# Mutating an antibody Fv against a gp53-like domain-containing protein

The target was a gp53-like domain-containing protein from Phascolarctobacterium faecium.

Target sequence, possibly a single domain: MVYKQWGYGNSESTQTFPIKFTNSVIGIYGSKRAINYEYTFAATSITNTNFFMSTRNAEGNSRVIACNWLAIGQ

Starting Fv, with heavy (HC) and light (LC) chains each numbered sequentially: VH: QVQLVQSGAEVKKPGSSVKVSCRASGGDTNNIAISWVRQAPGQGLEWMGGIQVVSGTTHYAQKFQGRVTITADASTSTAYMELSSLRSEDTAVYYCARESYFPSDNEGEYRRALEYWGQGTLVTVSS VL: AIRMTQSPSSVSASVGDRVTITCRASQSISDELAWYQQKPGKAPKLLIYSASSLLSGVPSRFSGSGSGTDFTLTISSLQPEDFATYYCQQSYSDRYTFGPGTKVDIK

Predicted structure:
Amino acid sequence: MVYKQWGYGNSESTQTFPIKFTNSVIGIYGSKRAINYEYTFAATSITNTNFFMSTRNAEGNSRVIACNWLAIGQ
Amino acid sequence: QVQLVQSGAEVKKPGSSVKVSCRASGGDTNNIAISWVRQAPGQGLEWMGGIQVVSGTTHYAQKFQGRVTITADASTSTAYMELSSLRSEDTAVYYCARESYFPSDNEGEYRRALEYWGQGTLVTVSS
Amino acid sequence: AIRMTQSPSSVSASVGDRVTITCRASQSISDELAWYQQKPGKAPKLLIYSASSLLSGVPSRFSGSGSGTDFTLTISSLQPEDFATYYCQQSYSDRYTFGPGTKVDIK
């Protein structure tokens, strides 16, 4: 059975899933809540309970940006 | 309530290495970003590099690239700075500092600044 | 690396004087500029973030302005406890840089 979980928070920090995935995380997808800049989104250090959310601007510099995210897994 | 406590002063010979620790306590454990900043006697502040303790991501000032290694232990919220091939001009007080984040005029974006500082660690390099 | 300069390098002033310190970046850093105060033997203390935003607990006689490449720190009425060295610092890049500092001494 595939489950969807979502949240929002600031990038450059750990995000916690509302409920632990019992099997594996298939993917994590996000978008920034700010309009004015192109940022890359990355989810790293993924476990069944959390992940690290990172964003970088066009020059590769990290920024703390409010983001919405969606996690899909089992 | 955020505190940074550094390891004690060290006296080193030229050509050796030094490793300074910085233990962070209090504040948000999901984001711990530590910078290392040194100050030679009578001189200004010099940023050496930094680490996101949680992700392990590092950045170094070009001047120190190849001589400095910054590491962290996320389980103890401790950052380390190791400087190799020491010489007399490396005599300085070495500070760690922790970033804080502040809302900007652009909704959803934050600005960073070094709000909390350790007490400093004097490293003396002499023969 | 983004180079930061400060002017003047030192200033002698009396209690009650208005003191202005300038900081210049070698490229635009938007408003991503902080100001620090440092007294001898002590760690630096954050005063201003985002070029103009005063940290809670910092006296209102301190103010900052500017964006892009040119920034100023102003002390409207210098107090005895304000004799210190002041540094600007950019955080636009992940590789931070400090200005060389401005020493404010009693006249």
């Amino acid at each position: 059975m595939v489950y969807k979980q979502w949240g929002y928070g600031n990038s450059e920090s750990t995000q916690t899933f509302p409920i632990k995935f019992t099997n594996s995380v298939i993917g994590i997808y996000g978008s920034k809540r700010a309009i004015n800049y192109e940022y890359t989104f990355a989810a790293t250090s993924i476990t069944n309970t959390n992940f690290f959310m990172s964003t970088r601007n066009a020059e590769g510099n990290s920024r703390v940006i409010a983001c919405n995210w969606l996690a899909i897994g089992q | 309530q955020v505190q940074l406590v550094q390891s004690g002063a060290e006296v080193k010979k030229p050509g050796s290495s030094v490793k300074v620790s910085c233990r962070a306590s209090g504040g948000d454990t999901n984001n711990i970003a530590i910078s290392w900043v040194r100050q030679a006697p009578g001189q200004g502040l010099e940023w050496m590099g930094g680490i996101q303790v949680v992700s392990g991501t590092t950045h170094y000032a070009q001047k120190f690239q190849g001589r400095v290694t910054i590491t962290a232990d996320a389980s103890t919220s401790t950052a380390y700075m190791e400087l190799s091939s020491l010489r007399s001009e490396d005599t300085a007080v070495y500070y760690c500092a922790r970033e804080s984040y502040f809302p900007s005029d652009n909704e959803g974006e934050y600005r960073r600044a070094l709000e909390y500082w350790g007490q400093g660690t004097l490293v003396t390099v002499s023969s | 690396a983004i180079r930061m300069t400060q002017s003047p390098s030192s200033v002698s002033a009396s209690v009650g004087d208005r003191v202005t310190i300038t900081c210049r970046a070698s490229q635009s850093i938007s408003d991503e500029l902080a100001w620090y105060q440092q007294k001898p033997g002590k760690a630096p203390k954050l005063l201003i973030y985002s070029a103009s935003s005063l940290l809670s607990g910092v006296p209102s006689r301190f103010s900052g302005s500017g964006s892009g490449t040119d920034f100023t720190l102003t002390i409207s009425s210098l107090q005895p406890e304000d004799f210190a060295t002041y540094y600007c610092q950019q955080s636009y890049s992940d590789r931070y840089t400090f200005g060389p500092g401005t020493k404010v001494d009693i006249k």

All structures and binding effects below, however plausible, were computed rather than measured.

1. HC Val54→Pro altered a CDR-H2 residue that rested against target Phe52. The mutant was predicted to bind better and became the template, the design on which further mutations were made. Proline kept the contact, although HC Asn31 lost a hydrogen bond to the target Glu12 backbone. The rigid ring may have steadied the loop.

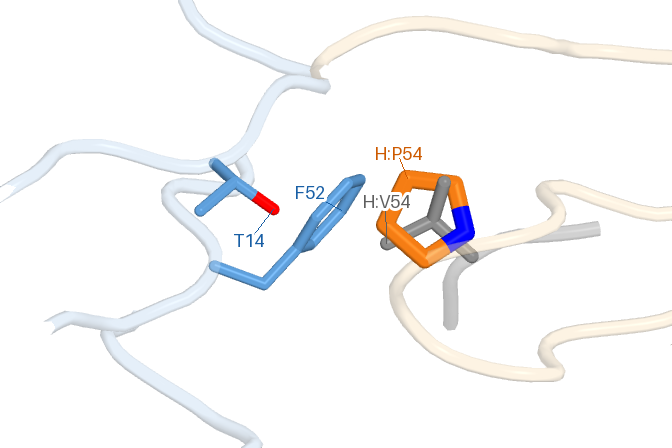
HC Val54→Pro near target Thr14 and Phe52, with the old side chain gray, the new one orange and target residues blue. These views use one predicted model apiece and draw its polar contacts as dashes; a bond that most other predictions lack is treated as absent in the text.

2. HC Asn31→Tyr + HC Gly108→Phe changed a CDR-H1 residue touching target Ser13 and a CDR-H3 glycine hydrogen-bonded, backbone to backbone, with target Ala66. The pair was predicted to be strongly deleterious. Phenylalanine kept that bond and packed against target Arg33, Ala34 and Ala66, but tyrosine found no stable partner and HC Asn30 let go of target Thr14. Detaching CDR-H1 probably outweighed the added packing.

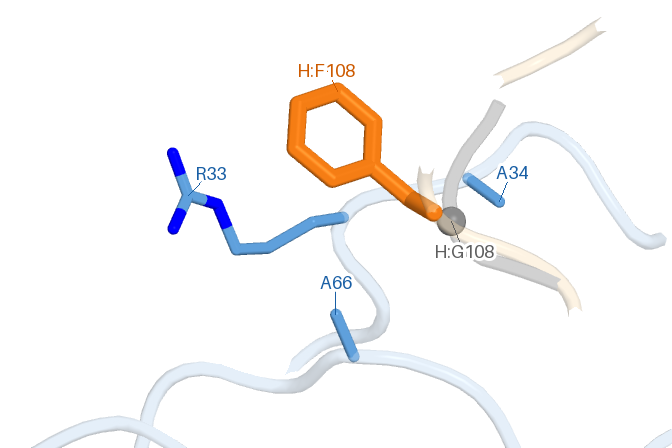
HC Gly108→Phe with target Arg33, Ala34 and Ala66.

3. HC Asn30→Ser + HC Asn31→Leu replaced neighbouring asparagines, the first packed and backbone-paired with target Thr14, the second touching target Ser13. This mutant was predicted to bind far worse. Neither new residue held the target, and HC Gln52 left target Phe52, again suggesting that CDR-H1 needed its grip on this strand.

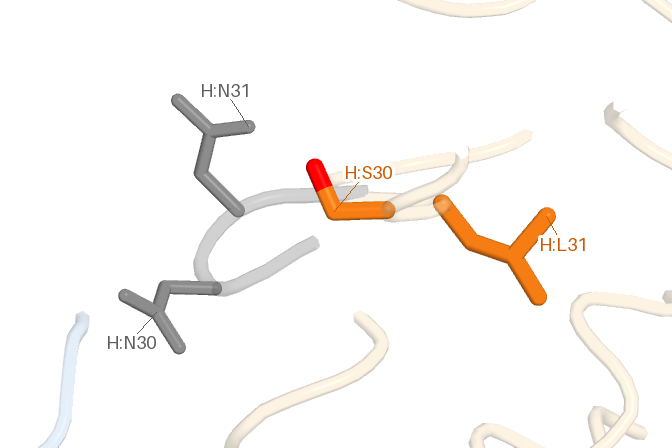
HC Asn30→Ser + HC Asn31→Leu, with the old binder superimposed on the new pose.

4. HC Tyr110→Trp + LC Tyr92→Met exchanged two tyrosines. The first, in CDR-H3, lay against target Asn10 and Val64; the second, in CDR-L3, hydrogen-bonded to target Glu59 and, through its backbone, Arg63. Predicted binding was worse. Tryptophan retained the old contacts and added a hydrogen bond to target Asn10, whereas methionine kept only the backbone bond. Losing the LC ring may have been the cost, but neither mutation was tested alone.

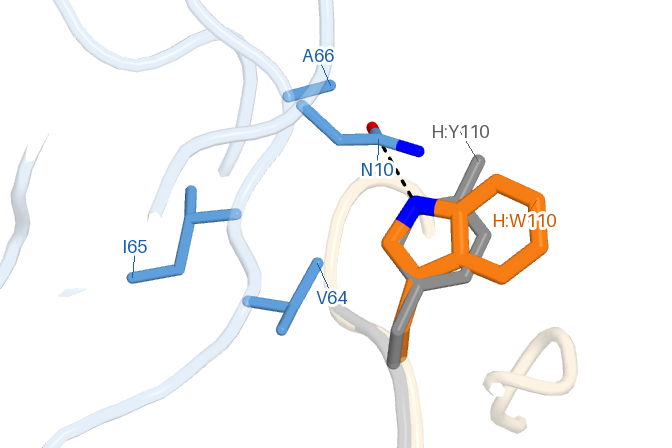
HC Tyr110→Trp with target Asn10, Val64, Ile65 and Ala66.

5. HC Pro54→Trp + LC Tyr92→Arg changed the residues lying against target Phe52 and Glu59, respectively. The combination was predicted to bind much worse. Tryptophan left Phe52 and only grazed target Thr14. Arginine formed a salt bridge with target Glu38 and a hydrogen bond with Tyr39, but approached target Arg63. Excess bulk and charge repulsion were both plausible causes.

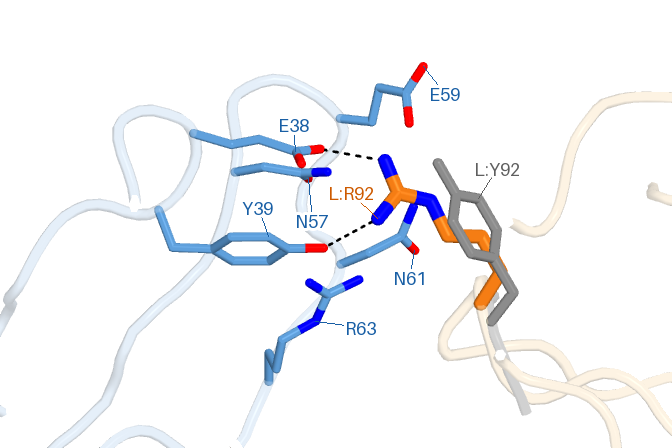
LC Tyr92→Arg with target Glu38, Tyr39, Glu59 and Arg63.

6. HC Tyr101→Arg + HC Tyr110→Asp put charges in place of the CDR-H3 rings that covered target Val64. The prediction was strongly deleterious. No reliable binding mode emerged, so new contacts could not be read, but charged groups would be expected to suit a nonpolar valine poorly.

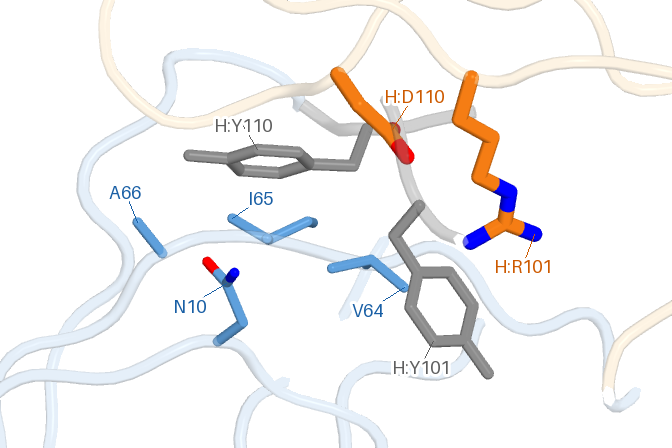
HC Tyr101→Arg + HC Tyr110→Asp with target Asn10, Val64, Ile65 and Ala66.

7. LC Ser93→Asp + LC Asp94→Pro altered CDR-L3, where the serine brushed target Asn61 and the aspartate engaged target Arg56, Asn61 and Ser62. Far worse binding was predicted, and the complex could not be modelled with confidence. Proline lacks both a backbone NH and a polar side chain, so it may have dismantled the aspartate's hydrogen bonds.

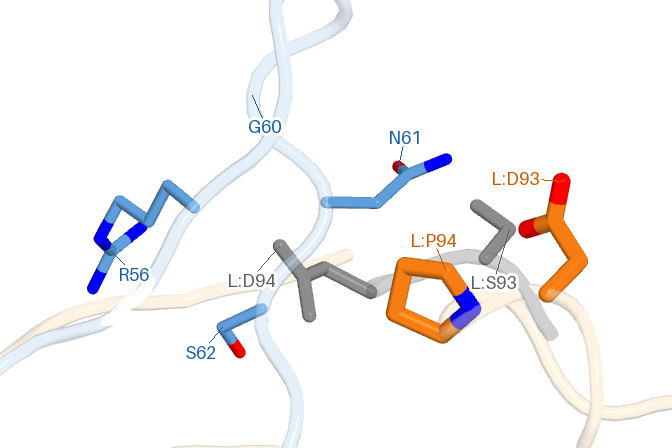
LC Ser93→Asp + LC Asp94→Pro with target Arg56, Gly60, Asn61 and Ser62.

8. HC Ser55→Arg + HC Gly108→Arg enlarged the small residues beside target Phe52 and Ala66. Together they were predicted to be highly deleterious. The antibody's placement was uncertain, leaving no contacts to interpret. Long cations may have been hard to fit near target Arg33 and Arg56.

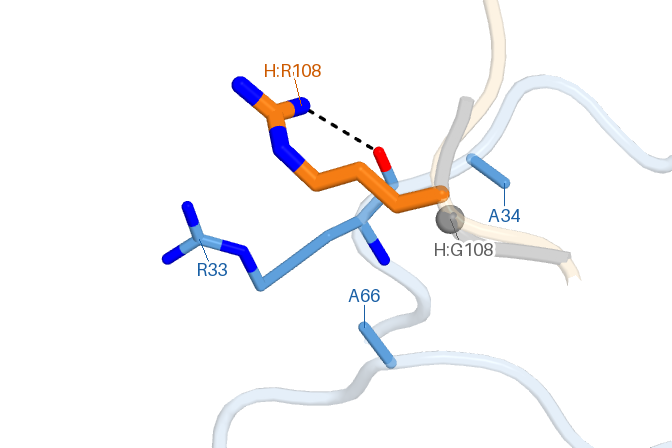
HC Gly108→Arg with target Arg33, Ala34 and Ala66.

9. HC Ser55→Phe + LC Asp94→Asn replaced the serine on target Phe52 and neutralised the partner of target Arg56. The mutant was predicted to bind far worse. Asparagine kept the hydrogen bonds to target Asn61 and Ser62 but lost the salt bridge. Phenylalanine reached target Thr14, Ser45 and Phe52, while HC Asn30 and Pro54 lost their packing, suggesting that the ring displaced its neighbours.

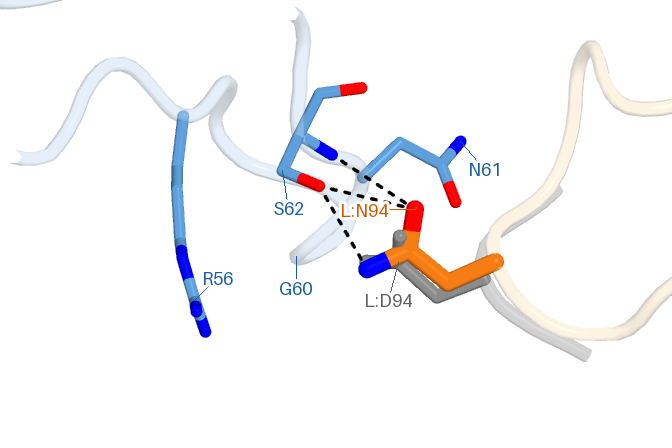
LC Asp94→Asn with target Arg56, Gly60, Asn61 and Ser62.

10. HC Thr29→Pro + LC Ser93→His changed a CDR-H1 residue with no lasting target contact and the serine that skimmed target Asn61. Predicted to be beneficial, both mutations joined the template. Histidine packed against Asn61, and HC Gln52 and Thr57 gained hydrogen bonds to target Arg56, although LC Tyr92 left target Glu59. Proline stayed off the target but may have stiffened its loop; the two contributions could not be separated.

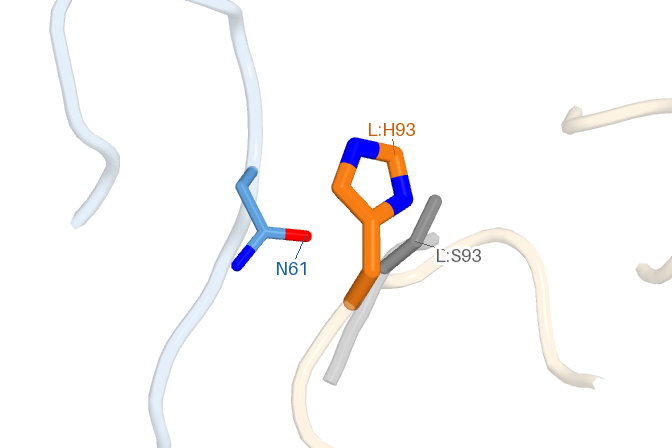
LC Ser93→His with target Asn61.

11. HC Ser55→Arg + LC Tyr92→Asn replaced the serine on target Phe52 and a tyrosine whose backbone now bonded to target Asn61 and Arg63. Binding was predicted to be much worse. Asparagine preserved those bonds, but arginine traded Phe52 for target Ser45 and Asn50. HC Gln52 lost its hydrogen bonds to target Glu12 and Arg56, perhaps because the long arginine disturbed CDR-H2.

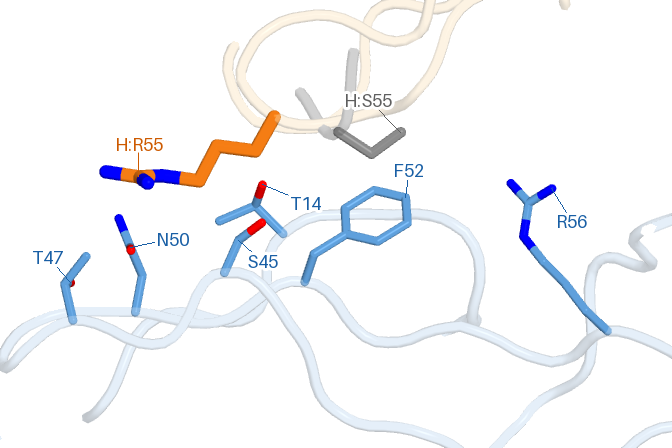
HC Ser55→Arg with target Ser45, Asn50, Phe52 and Arg56.

12. LC Glu32→Asp + LC Tyr92→Val shortened the CDR-L1 acid paired with target Arg63 and replaced the tyrosine bonded to target Asn61 and Arg63. The pair was predicted to be deleterious. The salt bridge survived, but valine lost the backbone bonds and LC Asp94 released target Asn61. A β-branched residue may have reshaped CDR-L3.

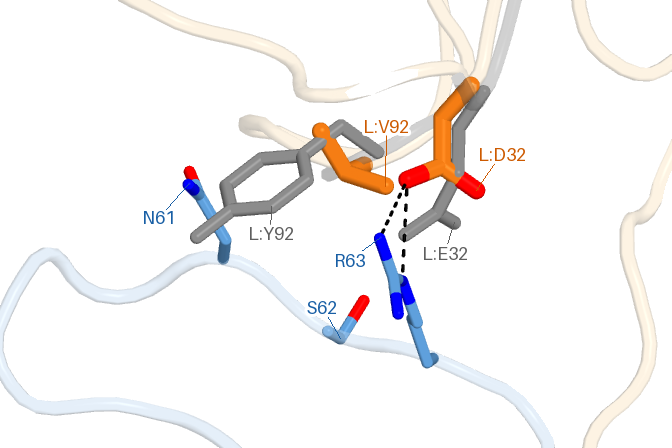
LC Glu32→Asp + LC Tyr92→Val with target Asn61, Ser62 and Arg63, the old binder superimposed on the new pose.

13. HC Asp105→Pro + HC Arg112→Lys changed CDR-H3, where the aspartate had no stable target partner and the arginine hydrogen-bonded to target Ser62 close to target Arg63. This mutant was predicted to bind better and became the template. Lysine bonded to both the side chain and backbone of Ser62 without crowding Arg63, while proline made no steady contact. Reduced repulsion, a stiffer loop or both could explain the gain.

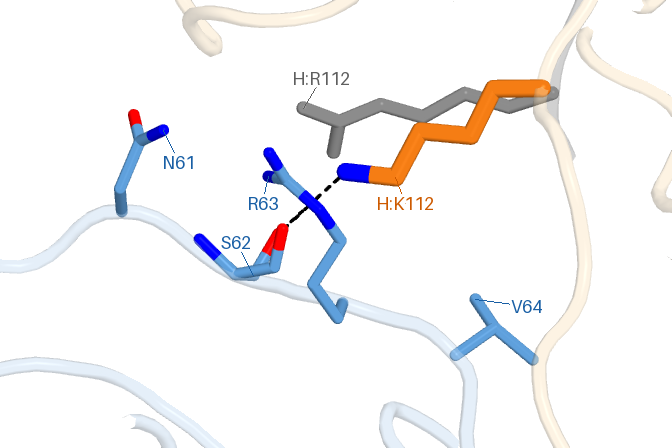
HC Arg112→Lys with target Asn61, Ser62, Arg63 and Val64.

14. HC Gln52→His + HC Glu109→Ser replaced a glutamine linking target Glu12, Arg56 and Phe52, and a glutamate hydrogen-bonded to target Asn36. The predicted effect was severely deleterious. Modelling gave no trustworthy arrangement of the complex, so contacts could not explain the result.

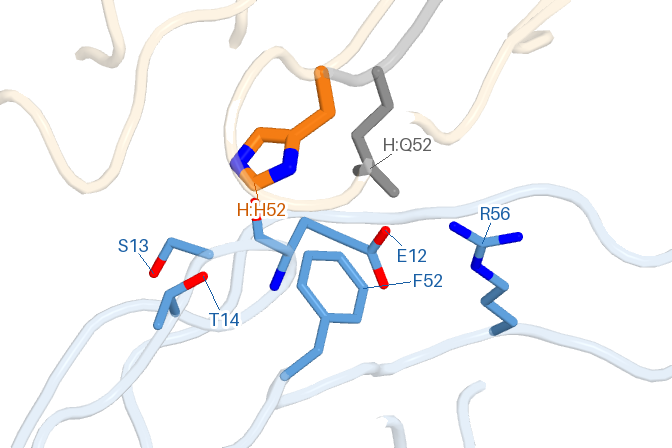
HC Gln52→His with target Glu12, Phe52 and Arg56.

15. HC Gln52→Tyr changed only that glutamine, which hydrogen-bonded to target Glu12 and Arg56 while resting on Phe52. The mutant was predicted to bind far worse. Tyrosine instead leaned on Glu12 and bonded to target Ser62. An amide can donate a hydrogen bond to an acid while accepting one from arginine, a geometry the larger ring probably could not reproduce.

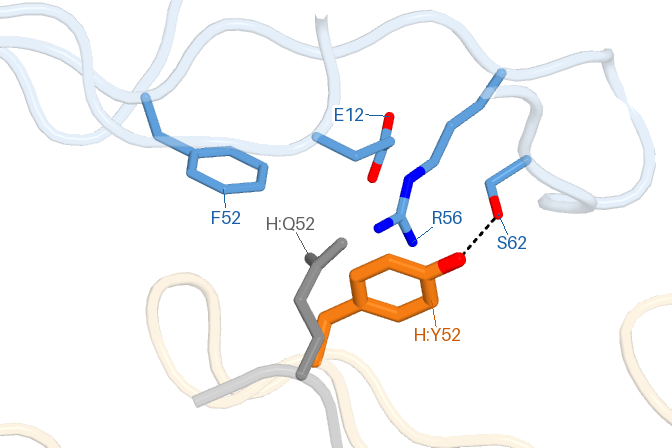
HC Gln52→Tyr with target Glu12, Phe52, Arg56 and Ser62.

16. HC Tyr101→Arg removed a ring lying against target Val64. It was predicted to be deleterious. Arginine still touched Val64 and added hydrogen bonds to the backbone of target Ser11 and Glu12, but HC Lys112 lost its bonds to target Ser62. The new polar contacts apparently did not repay these losses.

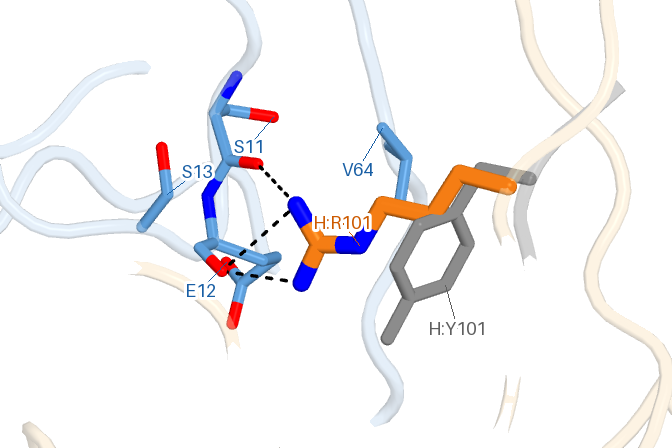
HC Tyr101→Arg with target Ser11, Glu12, Ser13 and Val64.

17. HC Tyr101→Val put a small nonpolar residue in place of the same ring on target Val64. Worse binding was predicted. Valine maintained that contact, but HC Lys112 lost its bond to the target Ser62 backbone. Since both replacements disturbed the lysine, the tyrosine may have helped position it.

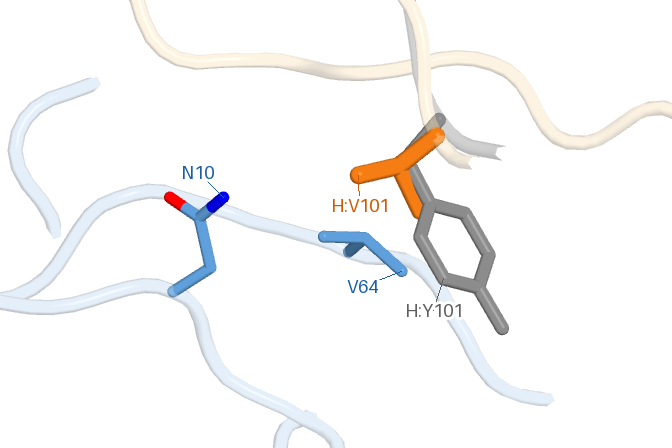
HC Tyr101→Val with target Asn10 and Val64.

18. HC Lys112→Leu + LC Tyr92→Arg replaced the lysine bonded to target Ser62 and the tyrosine bonded to target Asn61 and Arg63. This mutant was predicted to bind much worse. Both new residues made only glancing contact, and the antibody shifted, bringing HC His59 onto target Asn61 and Ser62 and taking HC Asn30 off target Thr14. Losing the original hydrogen bonds probably let it slide.

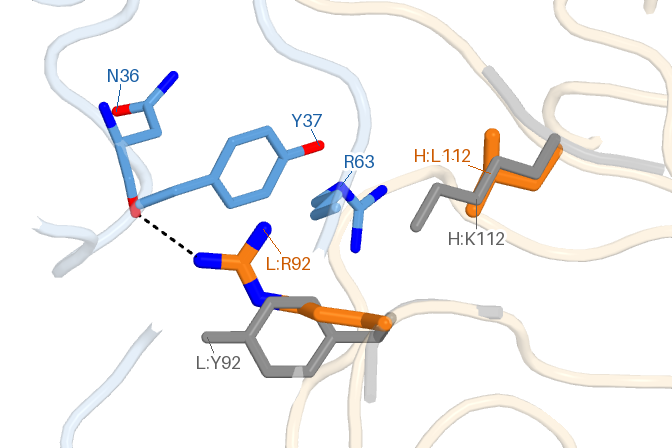
HC Lys112→Leu + LC Tyr92→Arg with target Asn36, Tyr37 and Arg63, the old binder superimposed on the new pose.

The best design was mutant 13, carrying HC Thr29→Pro + HC Val54→Pro + HC Asp105→Pro + HC Arg112→Lys + LC Ser93→His. It was predicted to bind far better than the starting Fv, with a confidently modelled interface.

Final sequence: VH: QVQLVQSGAEVKKPGSSVKVSCRASGGDPNNIAISWVRQAPGQGLEWMGGIQVPSGTTHYAQKFQGRVTITADASTSTAYMELSSLRSEDTAVYYCARESYFPSPNEGEYRKALEYWGQGTLVTVSS VL: AIRMTQSPSSVSASVGDRVTITCRASQSISDELAWYQQKPGKAPKLLIYSASSLLSGVPSRFSGSGSGTDFTLTISSLQPEDFATYYCQQSYHDRYTFGPGTKVDIK

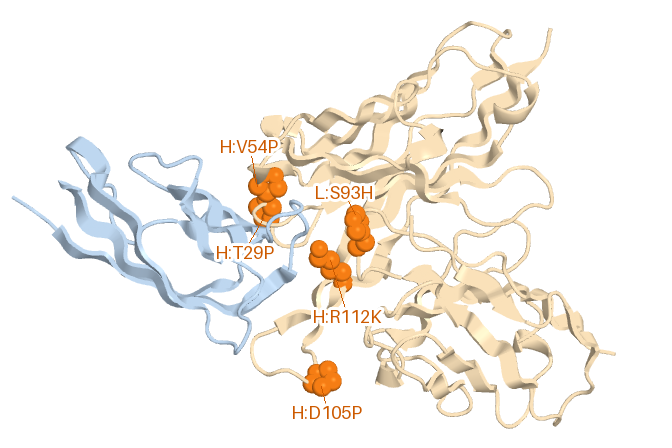
The final complex, with the target pale blue, the binder pale orange and side chains that differ from the start as orange spheres.

Against this target, the predictions favored backbone pairing with its strands: HC Asn30 with target Thr14, HC Gly108 with target Ala66, and HC Tyr110 with target Val64. Among side chains, the clearest preferences, each isolated by single mutations, were glutamine at HC 52, bridging target Glu12 and Arg56, and tyrosine at HC 101 and proline at HC 54, covering target Val64 and Phe52, respectively.

Paired mutations more tentatively favored asparagines at HC 30 and 31, small residues at HC 55 and 108, and tyrosines at HC 110 and LC 92. The polar stretch from target Asn61 to Arg63 was best met by HC Lys112 and LC Glu32, His93 and Asp94. Every predicted improvement included a proline in an HC loop, at a position making no hydrogen bond to the target. The predictions argued against proline in place of LC Asp94, bulk beside target Phe52, added positive charge near target Arg63, and new contacts gained at the expense of the CDR-H1 hold on target Thr14.